# Side-chain changes in a nanobody designed against a bacterial GDSL-type esterase/lipase

The target was a bacterial protein of the GDSL-type esterase/lipase family.

Target sequence: MIVLQGINDMIHDPRTKDPALFAAGYREFVARLHAKGIKVIGATITPIKGWSGYDEQLETTRQGINEFVRTSGVFDAVVDFDKAIQDPADPLKIKPEFDAGDHLHPSDAGNAALAAAVDLGTL

Starting nanobody, numbered sequentially along the chain: EVQLVESGGGLVQAGGSLRLSCVASGITIGNYFGAWYRQPPGNERDWVATIGEGYIGYADSVKGRFTVSRDNAKNTLYLQMNSLEPEDTATYYCWDARGTIWGQGTLVTVSS

A model of the two together, with the target as the first chain:
């Protein structure tokens, strides 16, 4: 069982300009893991507004990837990491207590919240 | 099966306006994210505008000139394009994250 979150691919892979290519990569990767008998949990990408590398194109890619993760039916299970640590006052941001301070990486409390979301979503 | 059909493209003079439509079948777009992209001749596809649950965003190059909207009763995504410039010349596509498909696109040519 593998939890798959694409935040590093979204930030660093030039193909994130085209969300259809990113979604196709998910389909292919999951198919290869299933051929090996491995179950895959799809995780939504956590909020990034306020991060030094943030722009609205990156946000629209994140929104499109998260819609695919939530709705595509490709994964064996889904865990909504985005919802687990988002700020209710501004859901595009990580909640302050869950933010390591850069609007991208979770704090220790944030990582604990993500771990708890996995336990609830997969059981 | 999800299908997307773009329409409303054409030839327009600089400063003009066009309204693009994207009709979806196999999905109700009112419950899902919708986006517009464009591909200028000989170039990569670029993001233009996005509308979803509680989110509307625009590329800097079109902000203030373009408006994305949707009509749930008609299952249609719209792009209103005002103050068109020659740099807006491209094939325009809508995209649906649920089905990960592109439509066939509609060509917009802005002359000046």
């Amino acid at each position: 069982m593998i939890v798959l979150q694409g935040i590093n691919d979204m930030i660093h892979d030039p193909r994130t300009k085209d969300p259809a290519l990113f979604a196709a990569g998910y389909r292919e990767f999951v198919a290869r893991l299933h051929a090996k008998g491995i179950k895959v949990i799809g995780a939504t990408i956590t909020p990034i507004k306020g991060w030094s590398g943030y722009d609205e194109q990156l946000e629209t890619t994140r929104q499109g990837i998260n819609e695919f993760v939530r709705t595509s039916g490709v994964f064996d299970a889904v865990v909504d990491f985005d919802k687990a640590i988002q700020d209710p006052a501004d859901p595009l941001k990580i909640k302050p207590e869950f933010d390591a301070g850069d609007h991208l990486h979770p704090s220790d409390a944030g990582n604990a919240a993500l771990a708890a979301a996995v336990d609830l979503g997969t059981l | 099966e999800v299908q997307l059909v773009e329409s409303g493209g054409g030839l327009v003079q600089a400063g003009g306006s066009l309204r693009l439509s994207c009709v979806a079948s196999g999905i109700t777009i009112g419950n899902y994210f919708g986006a517009w992209y464009r591909q200028p001749p000989g170039n990569e596809r670029d993001w233009v505008a996005t509308i979803g649950e509680g989110y509307i965003g625009y590329a800097d190059s079109v902000k203030g000139r373009f408006t994305v909207s949707r009509d749930n009763a008609k299952n249609t995504l719209y792009l209103q394009m005002n103050s068109l410039e020659p740099e807006d010349t491209a094939t325009y596509y809508c995209w649906d994250a649920r089905g990960t498909i592109w439509g066939q696109g509609t060509l917009v040519t802005v002359s000046s």

All structures and outcomes below were computed, and none was checked by experiment.

## 1. Gly52Ser and Gly54Asn

The variant carrying Gly52Ser and Gly54Asn, both in CDR2, outperformed the starting nanobody in silico by a wide margin and became the parent sequence. Neither glycine had made a steady contact. Ser52 now hydrogen-bonded to Gln63 on a target helix, and Asn54 packed against Pro91 in a target loop. The binder's Tyr55 also gained packing and a hydrogen bond to the backbone of target Glu56. Small polar side chains apparently filled unused space, although their separate contributions were not resolved.

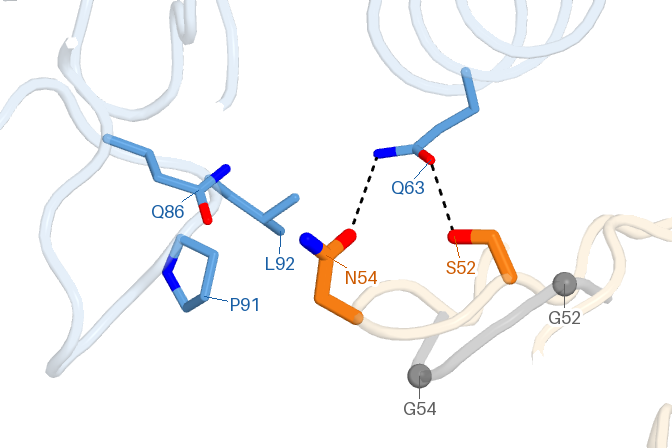
Gly52Ser and Gly54Asn are shown near target Gln63, Pro91 and Leu92, with old side chains in gray, new ones in orange and target residues in blue. The close-ups each come from a single predicted structure, whose polar contacts are dashed; the text goes by what most predictions agree on, which may be fewer bonds.

## 2. Tyr55Trp and Ala97Glu

Combining Tyr55Trp in CDR2 with Ala97Glu in CDR3 gave a variant that greatly underperformed in silico, so the parent sequence stayed. The nanobody adopted a different pose. Tyr55 had hydrogen-bonded to target Glu56 and lain across Glu59, Thr60, Gln63 and Leu92, whereas Trp55 left Glu56 and reached Pro19 and Gly64. Glu97 formed a salt bridge with target Arg27 but gave up the alanine's contact with Glu67, perhaps because the two acids repelled each other.

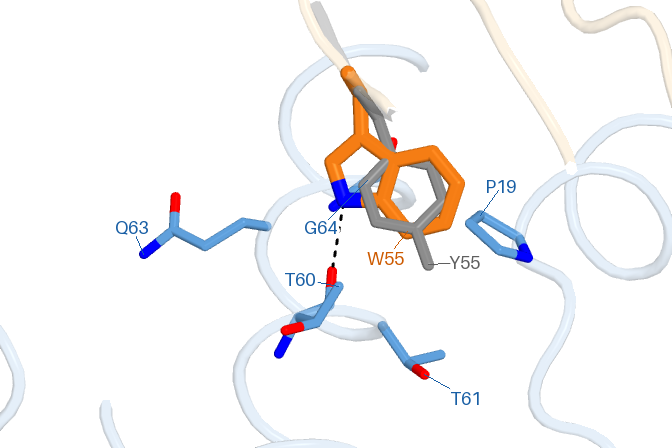
Tyr55Trp is shown near target Pro19, Thr60, Gln63 and Gly64, with the old binder laid onto the new pose.

## 3. Phe33Tyr and Tyr55Gly

With Phe33Tyr in CDR1 and Tyr55Gly, the variant underperformed heavily in silico and was discarded. Tyr33 kept the phenylalanine's packing on target Gln63, Gly64 and Glu67 and added hydrogen bonding to Thr60. Gly55, however, retained none of the tyrosine's contacts, and binder Asn54 lost target Pro91. The added hydroxyl probably could not repay the removal of a whole ring.

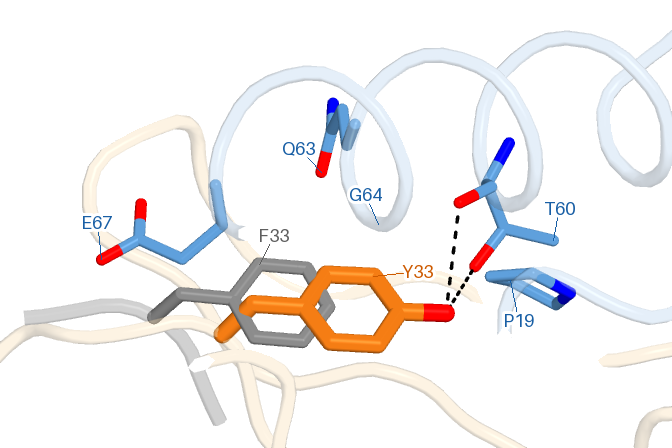
Phe33Tyr is shown with target Pro19, Thr60, Gln63, Gly64 and Glu67.

## 4. Tyr55Gly and Gly99Asp

Pairing Tyr55Gly with Gly99Asp in CDR3 also left the variant far underperforming the parent sequence in silico, and it was dropped. No reliable pose emerged, so its contacts could not be read. Gly99 had made no steady contact, which made the missing tyrosine the more obvious suspect, without clearing the aspartate.

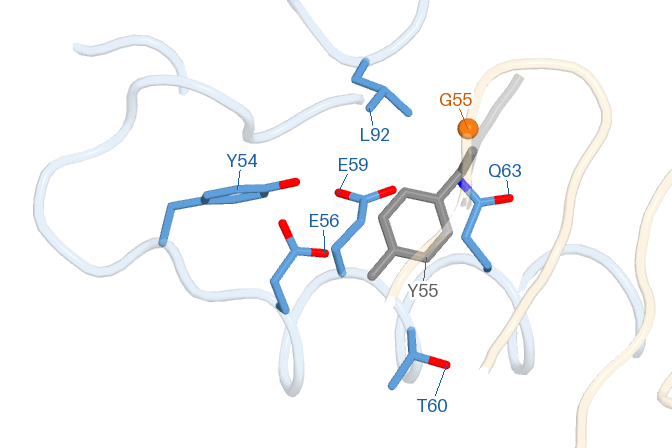
Tyr55Gly is shown near target Glu56, Glu59, Thr60 and Gln63, with the variant laid onto the earlier design's pose.

## 5. Asn54Ser, Tyr55Gly and Ile56Leu

The CDR2 changes Asn54Ser, Tyr55Gly and Ile56Leu produced a variant that underperformed severely in silico and was not kept. Ser54 exchanged the asparagine's packing on target Pro91 for a faint touch on Gln63 and Leu92. Leu56 only grazed target Glu56, and Gly55 again offered no steady contact. Binder Trp47 and Thr50 lost their hydrogen bonds to target Thr60, suggesting that the ring at 55 helped seat its neighbours.

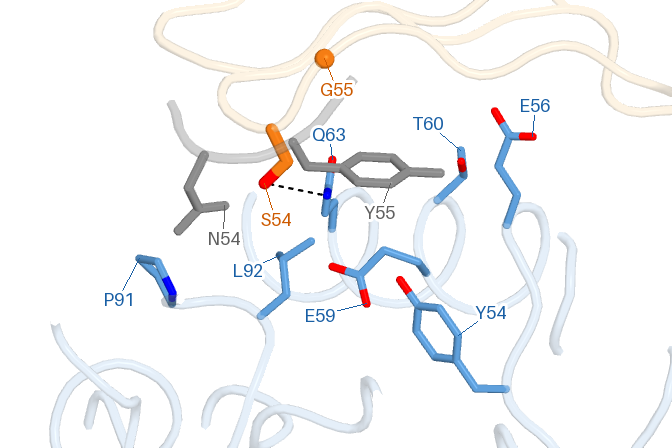
Tyr55Gly and Asn54Ser are shown with target Glu56, Thr60, Gln63, Pro91 and Leu92.

## 6. Tyr32Arg and Gly34His

Tyr32Arg and Gly34His, both in CDR1, yielded a variant that outperformed the parent sequence in silico and replaced it. Where Tyr32 had made no steady contact, Arg32 packed against target Glu67 and formed a salt bridge with it. Position 34 stayed clear of the target. Framework Lys63 also paired with target Glu56, while binder Tyr55 lost some contact with Glu56 and Thr60. Charge pairing with the acidic helix was the likeliest benefit, though an indirect effect of His34 remained possible.

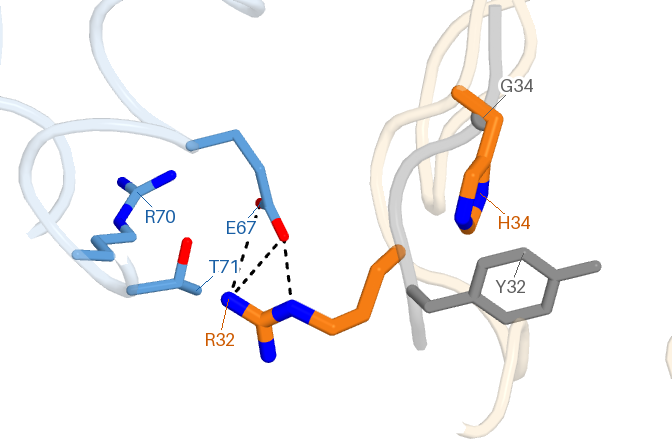
Tyr32Arg and Gly34His are shown with target Glu67, Arg70 and Thr71.

## 7. Tyr55Arg and Tyr58Lys

A variant with Tyr55Arg and Tyr58Lys in CDR2 underperformed sharply in silico and was set aside. Arg55 replaced the tyrosine's hydrogen bond to target Glu56 with a salt bridge, but Lys58 lost the backbone hydrogen bond that Tyr58 had made to the same residue. The pose shifted, and framework Trp47 lost its packing on Glu56 and its hydrogen bond to Thr60. Complementary charge alone did not seem sufficient here.

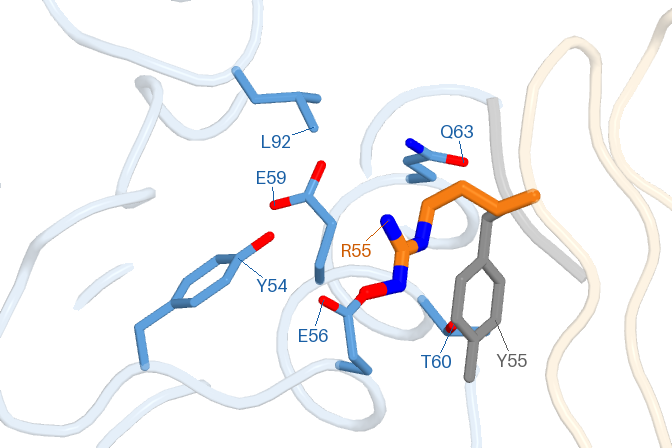
Tyr55Arg is shown near target Glu56, Glu59 and Gln63, with the old binder laid onto the new pose.

## 8. Ser52Gly and Thr100Ser

Reverting Ser52Gly alongside Thr100Ser in CDR3 made the variant underperform by a large margin in silico, and neither change was retained. Gly52 could not hydrogen-bond to target Gln63, and the hydrogen bonds from binder Trp47 to Thr60 and from Tyr55 to the Glu56 side chain also disappeared. Position 100 was marginal either way: threonine brushed target Arg27, and serine brushed Ala20, Ala23 and Phe68. The loss of Ser52 was therefore the more plausible cause.

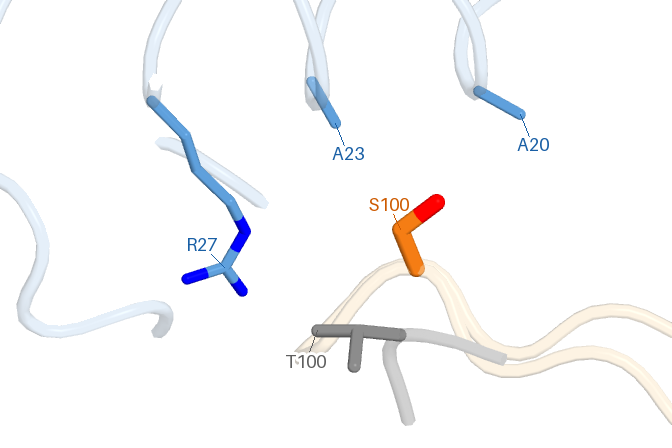
Thr100Ser is shown with target Ala20, Ala23 and Arg27.

## 9. Phe33Ser and Ser52Ala

Phe33Ser with Ser52Ala markedly underperformed in silico, leaving the parent sequence in place. Phe33 had covered target Thr60, Gln63, Gly64 and Glu67, whereas Ser33 reached only Glu67. Ala52 still touched Gln63 but had no hydroxyl to bond with it. A helix glycine leaves a flat patch well suited to an aromatic ring, and uncovering Gly64 may have been costly.

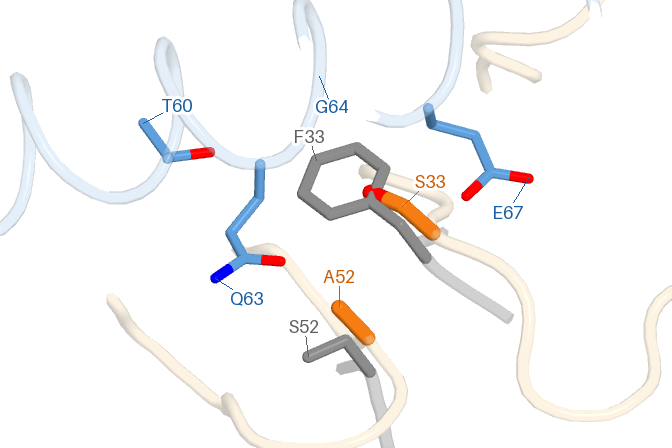
Phe33Ser and Ser52Ala are shown with target Thr60, Gln63, Gly64 and Glu67.

## 10. Tyr55Met, Tyr58Asp and Trp95Ile

The variant bearing Tyr55Met, Tyr58Asp and the CDR3 change Trp95Ile underperformed in silico and was not adopted. Met55 packed on target Glu56, Glu59 and Gln63 without the tyrosine's hydrogen bond, and Asp58 placed a negative charge beside Glu56. Ile95 kept target Pro19 but fell short of Phe22 and Gly64, which the tryptophan had reached. New contacts from binder Thr50 and Asn54 may have limited the damage.

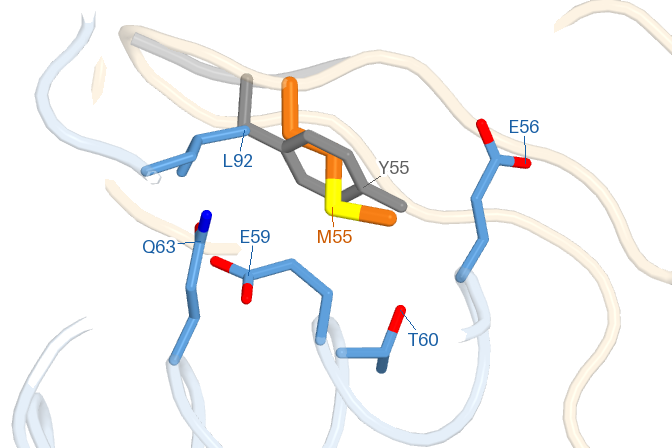
Tyr55Met is shown with target Glu56, Glu59, Thr60, Gln63 and Leu92.

## 11. Arg32Tyr, Tyr55Arg and Ala97Val

Together, Arg32Tyr, Tyr55Arg and Ala97Val caused the variant to underperform substantially in silico, and it was rejected. Tyr32 packed on target Glu67 but could not form the arginine's salt bridge, while Val97 kept the alanine's contacts with Glu67 and Phe68. Arg55 paired with target Glu56, and the pose moved much as in variant 7, again costing binder Trp47 its hydrogen bond to Thr60.

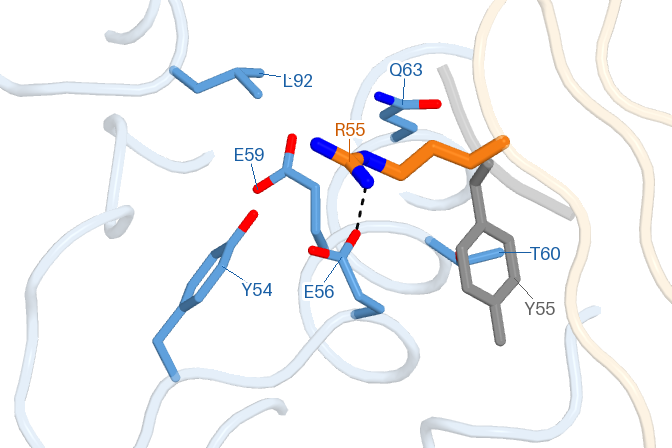
Tyr55Arg is shown near target Glu56, Glu59, Thr60 and Gln63, with the old binder laid onto the new pose.

## 12. Ser52His and Tyr58Leu

After Ser52His and Tyr58Leu, the variant greatly underperformed in silico, so the parent sequence stood. His52 pressed against target Gln63 without the serine's hydrogen bond, and Leu58 merely skimmed Gln57, losing the backbone bond to Glu56. Binder Trp47 and Tyr55 lost hydrogen bonds too. Histidine may have been too bulky for the space that serine occupied.

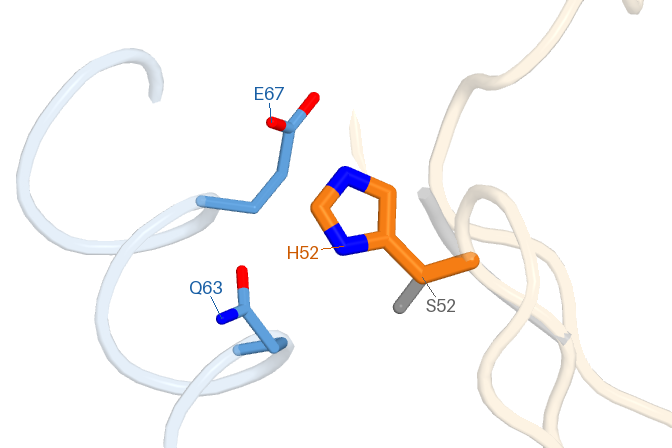
Ser52His is shown near target Gln63 and Glu67, with the old binder laid onto the new pose.

## 13. Tyr55Arg and Ala97Val

Tyr55Arg and Ala97Val, this time with Arg32 intact, gave another variant that underperformed heavily in silico and was dropped. Val97 again preserved the alanine's contacts, and Arg55 bonded to target Glu56 and Thr60. Nevertheless the pose shifted, and binder Trp47 came away from both residues. Arg55 was common to variants 7, 11 and 13, making it the probable source of their similar displacement.

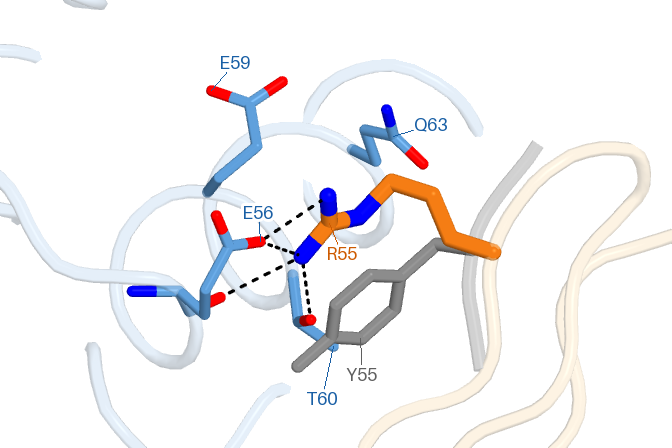
Tyr55Arg is shown beside target Glu56, Glu59, Thr60 and Gln63, with the old binder laid onto the new pose.

## 14. Phe33Ala and Tyr55Trp

The combination of Phe33Ala and Tyr55Trp underperformed severely in silico and was not carried forward. Trp55 lost the tyrosine's hydrogen bond but packed broadly on target Glu56, Glu59, Thr60, Gln63 and Leu92. Ala33, like the earlier serine, touched only Glu67, and binder Ala97 and Trp102 lost target Phe68 and Ala20, respectively. A larger ring at 55 apparently could not substitute for the ring at 33.

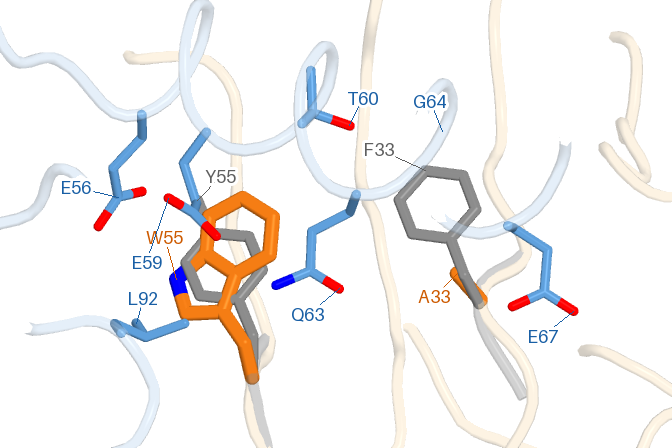
Tyr55Trp and Phe33Ala are shown with target Glu56, Thr60, Gln63, Gly64 and Glu67.

## 15. Ile29Leu, Tyr55Phe and Thr100Asp

The variant with Ile29Leu in CDR1, Tyr55Phe and Thr100Asp outperformed the parent sequence in silico and took its place. Position 29 made no steady contact before or after. Phe55 gave up the hydrogen bond to target Glu56 and the contact with Leu92, but lay along Glu56, Glu59, Thr60 and Gln63, suggesting that the ring mattered more than its hydroxyl. Whereas Thr100 had only brushed target Arg27, Asp100 formed a salt bridge with it and packed on Phe68. Binder Asn54 also gained a hydrogen bond to Gln63, and Trp95 reached Phe68. No single change could be credited.

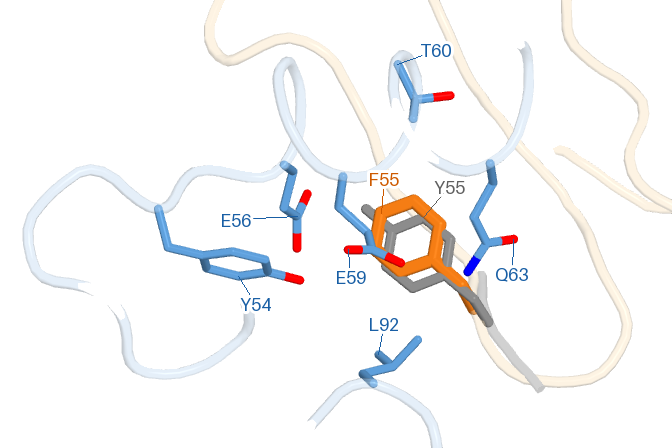
Tyr55Phe is shown with target Glu56, Glu59, Thr60, Gln63 and Leu92.

## 16. Arg32Leu, Asn54Thr and Tyr58Gly

Introducing Arg32Leu, Asn54Thr and Tyr58Gly left the variant underperforming by a wide margin in silico, and it was discarded. Thr54 preserved the hydrogen bond to target Gln63 and added Pro91, and Gly58 kept the backbone bond to Glu56. Leu32 touched Glu67 but lacked the charge to pair with it. That loss, with weaker CDR3 contact at target Phe68 and Thr71, offered the likeliest explanation.

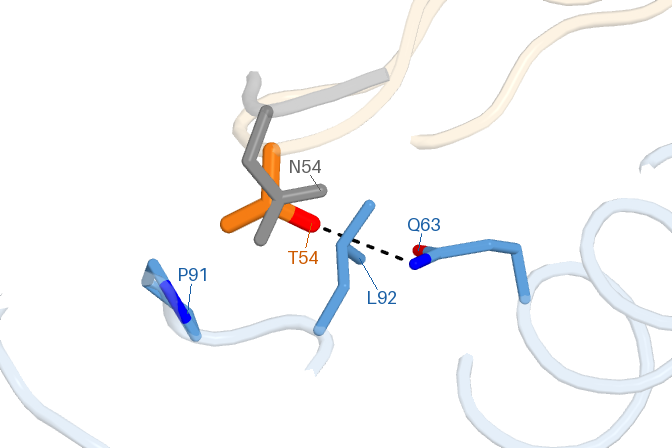
Asn54Thr is shown with target Gln63, Pro91 and Leu92.

## 17. Phe55Ile, Arg98Lys and Asp100Lys

Phe55Ile, together with Arg98Lys and Asp100Lys in CDR3, sharply underperformed in silico, and the parent sequence was retained. Ile55 touched target Gln63 and Leu92 but left Glu56, Glu59 and Thr60. Lys98 still packed on target Thr71, without the arginine's backbone hydrogen bond. Lys100 replaced the salt bridge to Arg27 with a like charge that probably repelled it, and framework Arg45 lost its pairing with target Asp18.

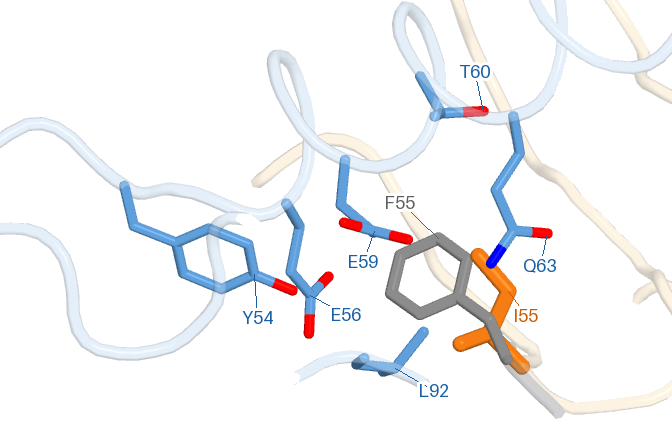
Phe55Ile is shown with target Glu56, Glu59, Thr60, Gln63 and Leu92.

## 18. Ser52Gly, Phe55Met and Asp100Glu

A variant combining Ser52Gly, Phe55Met and Asp100Glu underperformed markedly in silico and was not kept. Glu100 maintained the salt bridge to target Arg27 and the packing on Phe68. However, Gly52 lost the hydrogen bond to Gln63, and Met55 reached Glu56 and Glu59 but no longer Thr60 or Gln63. The weakened CDR2 contact seemed more likely to be responsible than the longer acid.

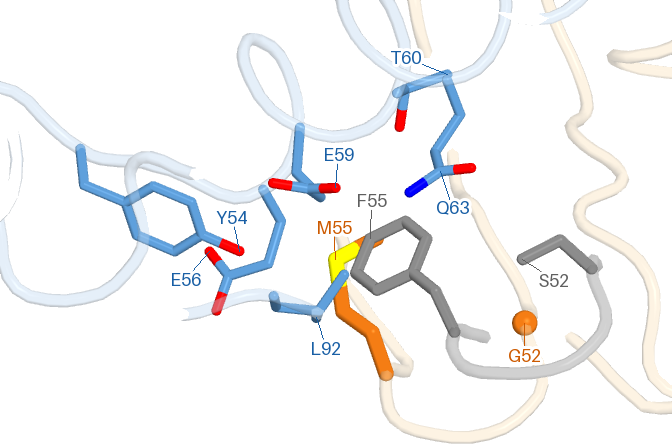
Phe55Met and Ser52Gly are shown with target Glu56, Glu59, Thr60 and Gln63.

## 19. Ser52Asn and Ala97Leu

With Ser52Asn and Ala97Leu, the variant greatly underperformed in silico, and the parent sequence was unchanged. The new contacts did not explain this: Asn52 still hydrogen-bonded to target Gln63, and Leu97 added Gly64 to the alanine's Glu67 and Phe68. The larger side chains may have crowded their neighbours, since binder Arg32 lost packing on Glu67, Phe33 lost Thr60, and Asn54 lost its bond to Gln63.

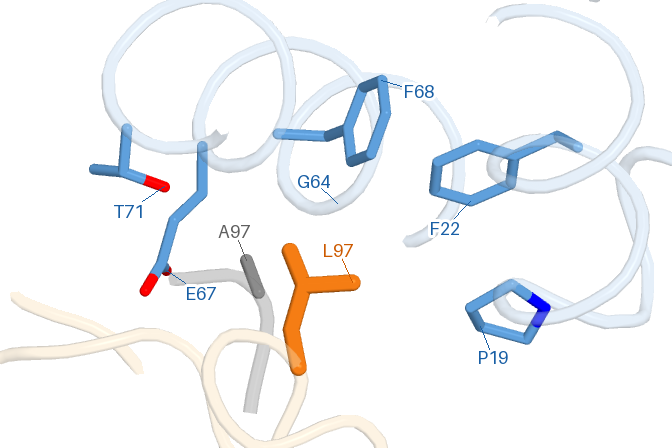
Ala97Leu is shown with target Gly64, Glu67, Phe68 and Thr71.

## What the predictions favored

Variant 15 was the best design overall and far outperformed the starting nanobody in silico, with a confidently predicted interface. It carried Ile29Leu, Tyr32Arg, Gly34His, Gly52Ser, Gly54Asn, Tyr55Phe and Thr100Asp.

Final sequence: EVQLVESGGGLVQAGGSLRLSCVASGITLGNRFHAWYRQPPGNERDWVATISENFIGYADSVKGRFTVSRDNAKNTLYLQMNSLEPEDTATYYCWDARGDIWGQGTLVTVSS

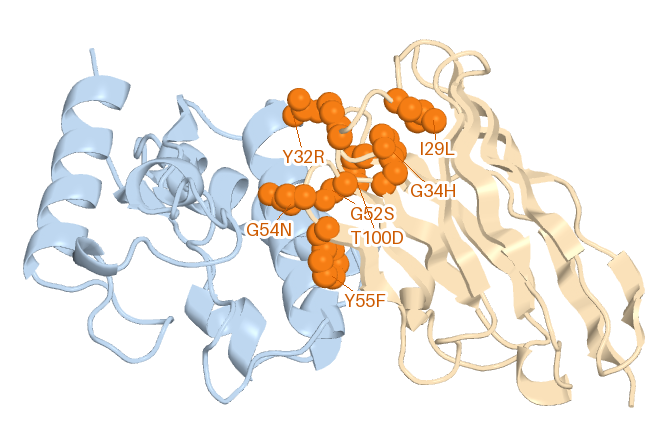
The final complex is shown with the target in pale blue, the binder in pale orange and the side chains that differ from the start as orange spheres.

The predictions favored aromatic cover of the target helix from Glu56 to Phe68, supplied by binder Phe33, Trp47 and phenylalanine or tyrosine at 55, with Trp95 bridging to target Pro19 and Phe22. Target Thr60 and Gln63 suited compact hydrogen-bonding partners, namely binder Thr50, Ser52 and Asn54. Around this core, the preferred designs matched charges: binder Arg32 with target Glu67, Asp100 with Arg27, Lys63 with Glu56 and Arg45 with Asp18.

Because changes were always made in groups, the features to avoid were inferred from patterns. The predictions disfavored variants that removed the ring at binder position 33 or 55, replaced Ser52, enlarged Ala97, or placed like charges beside target Glu56 or Arg27. Even a new salt bridge, such as that of Arg55, brought no predicted gain when the surrounding packing was displaced.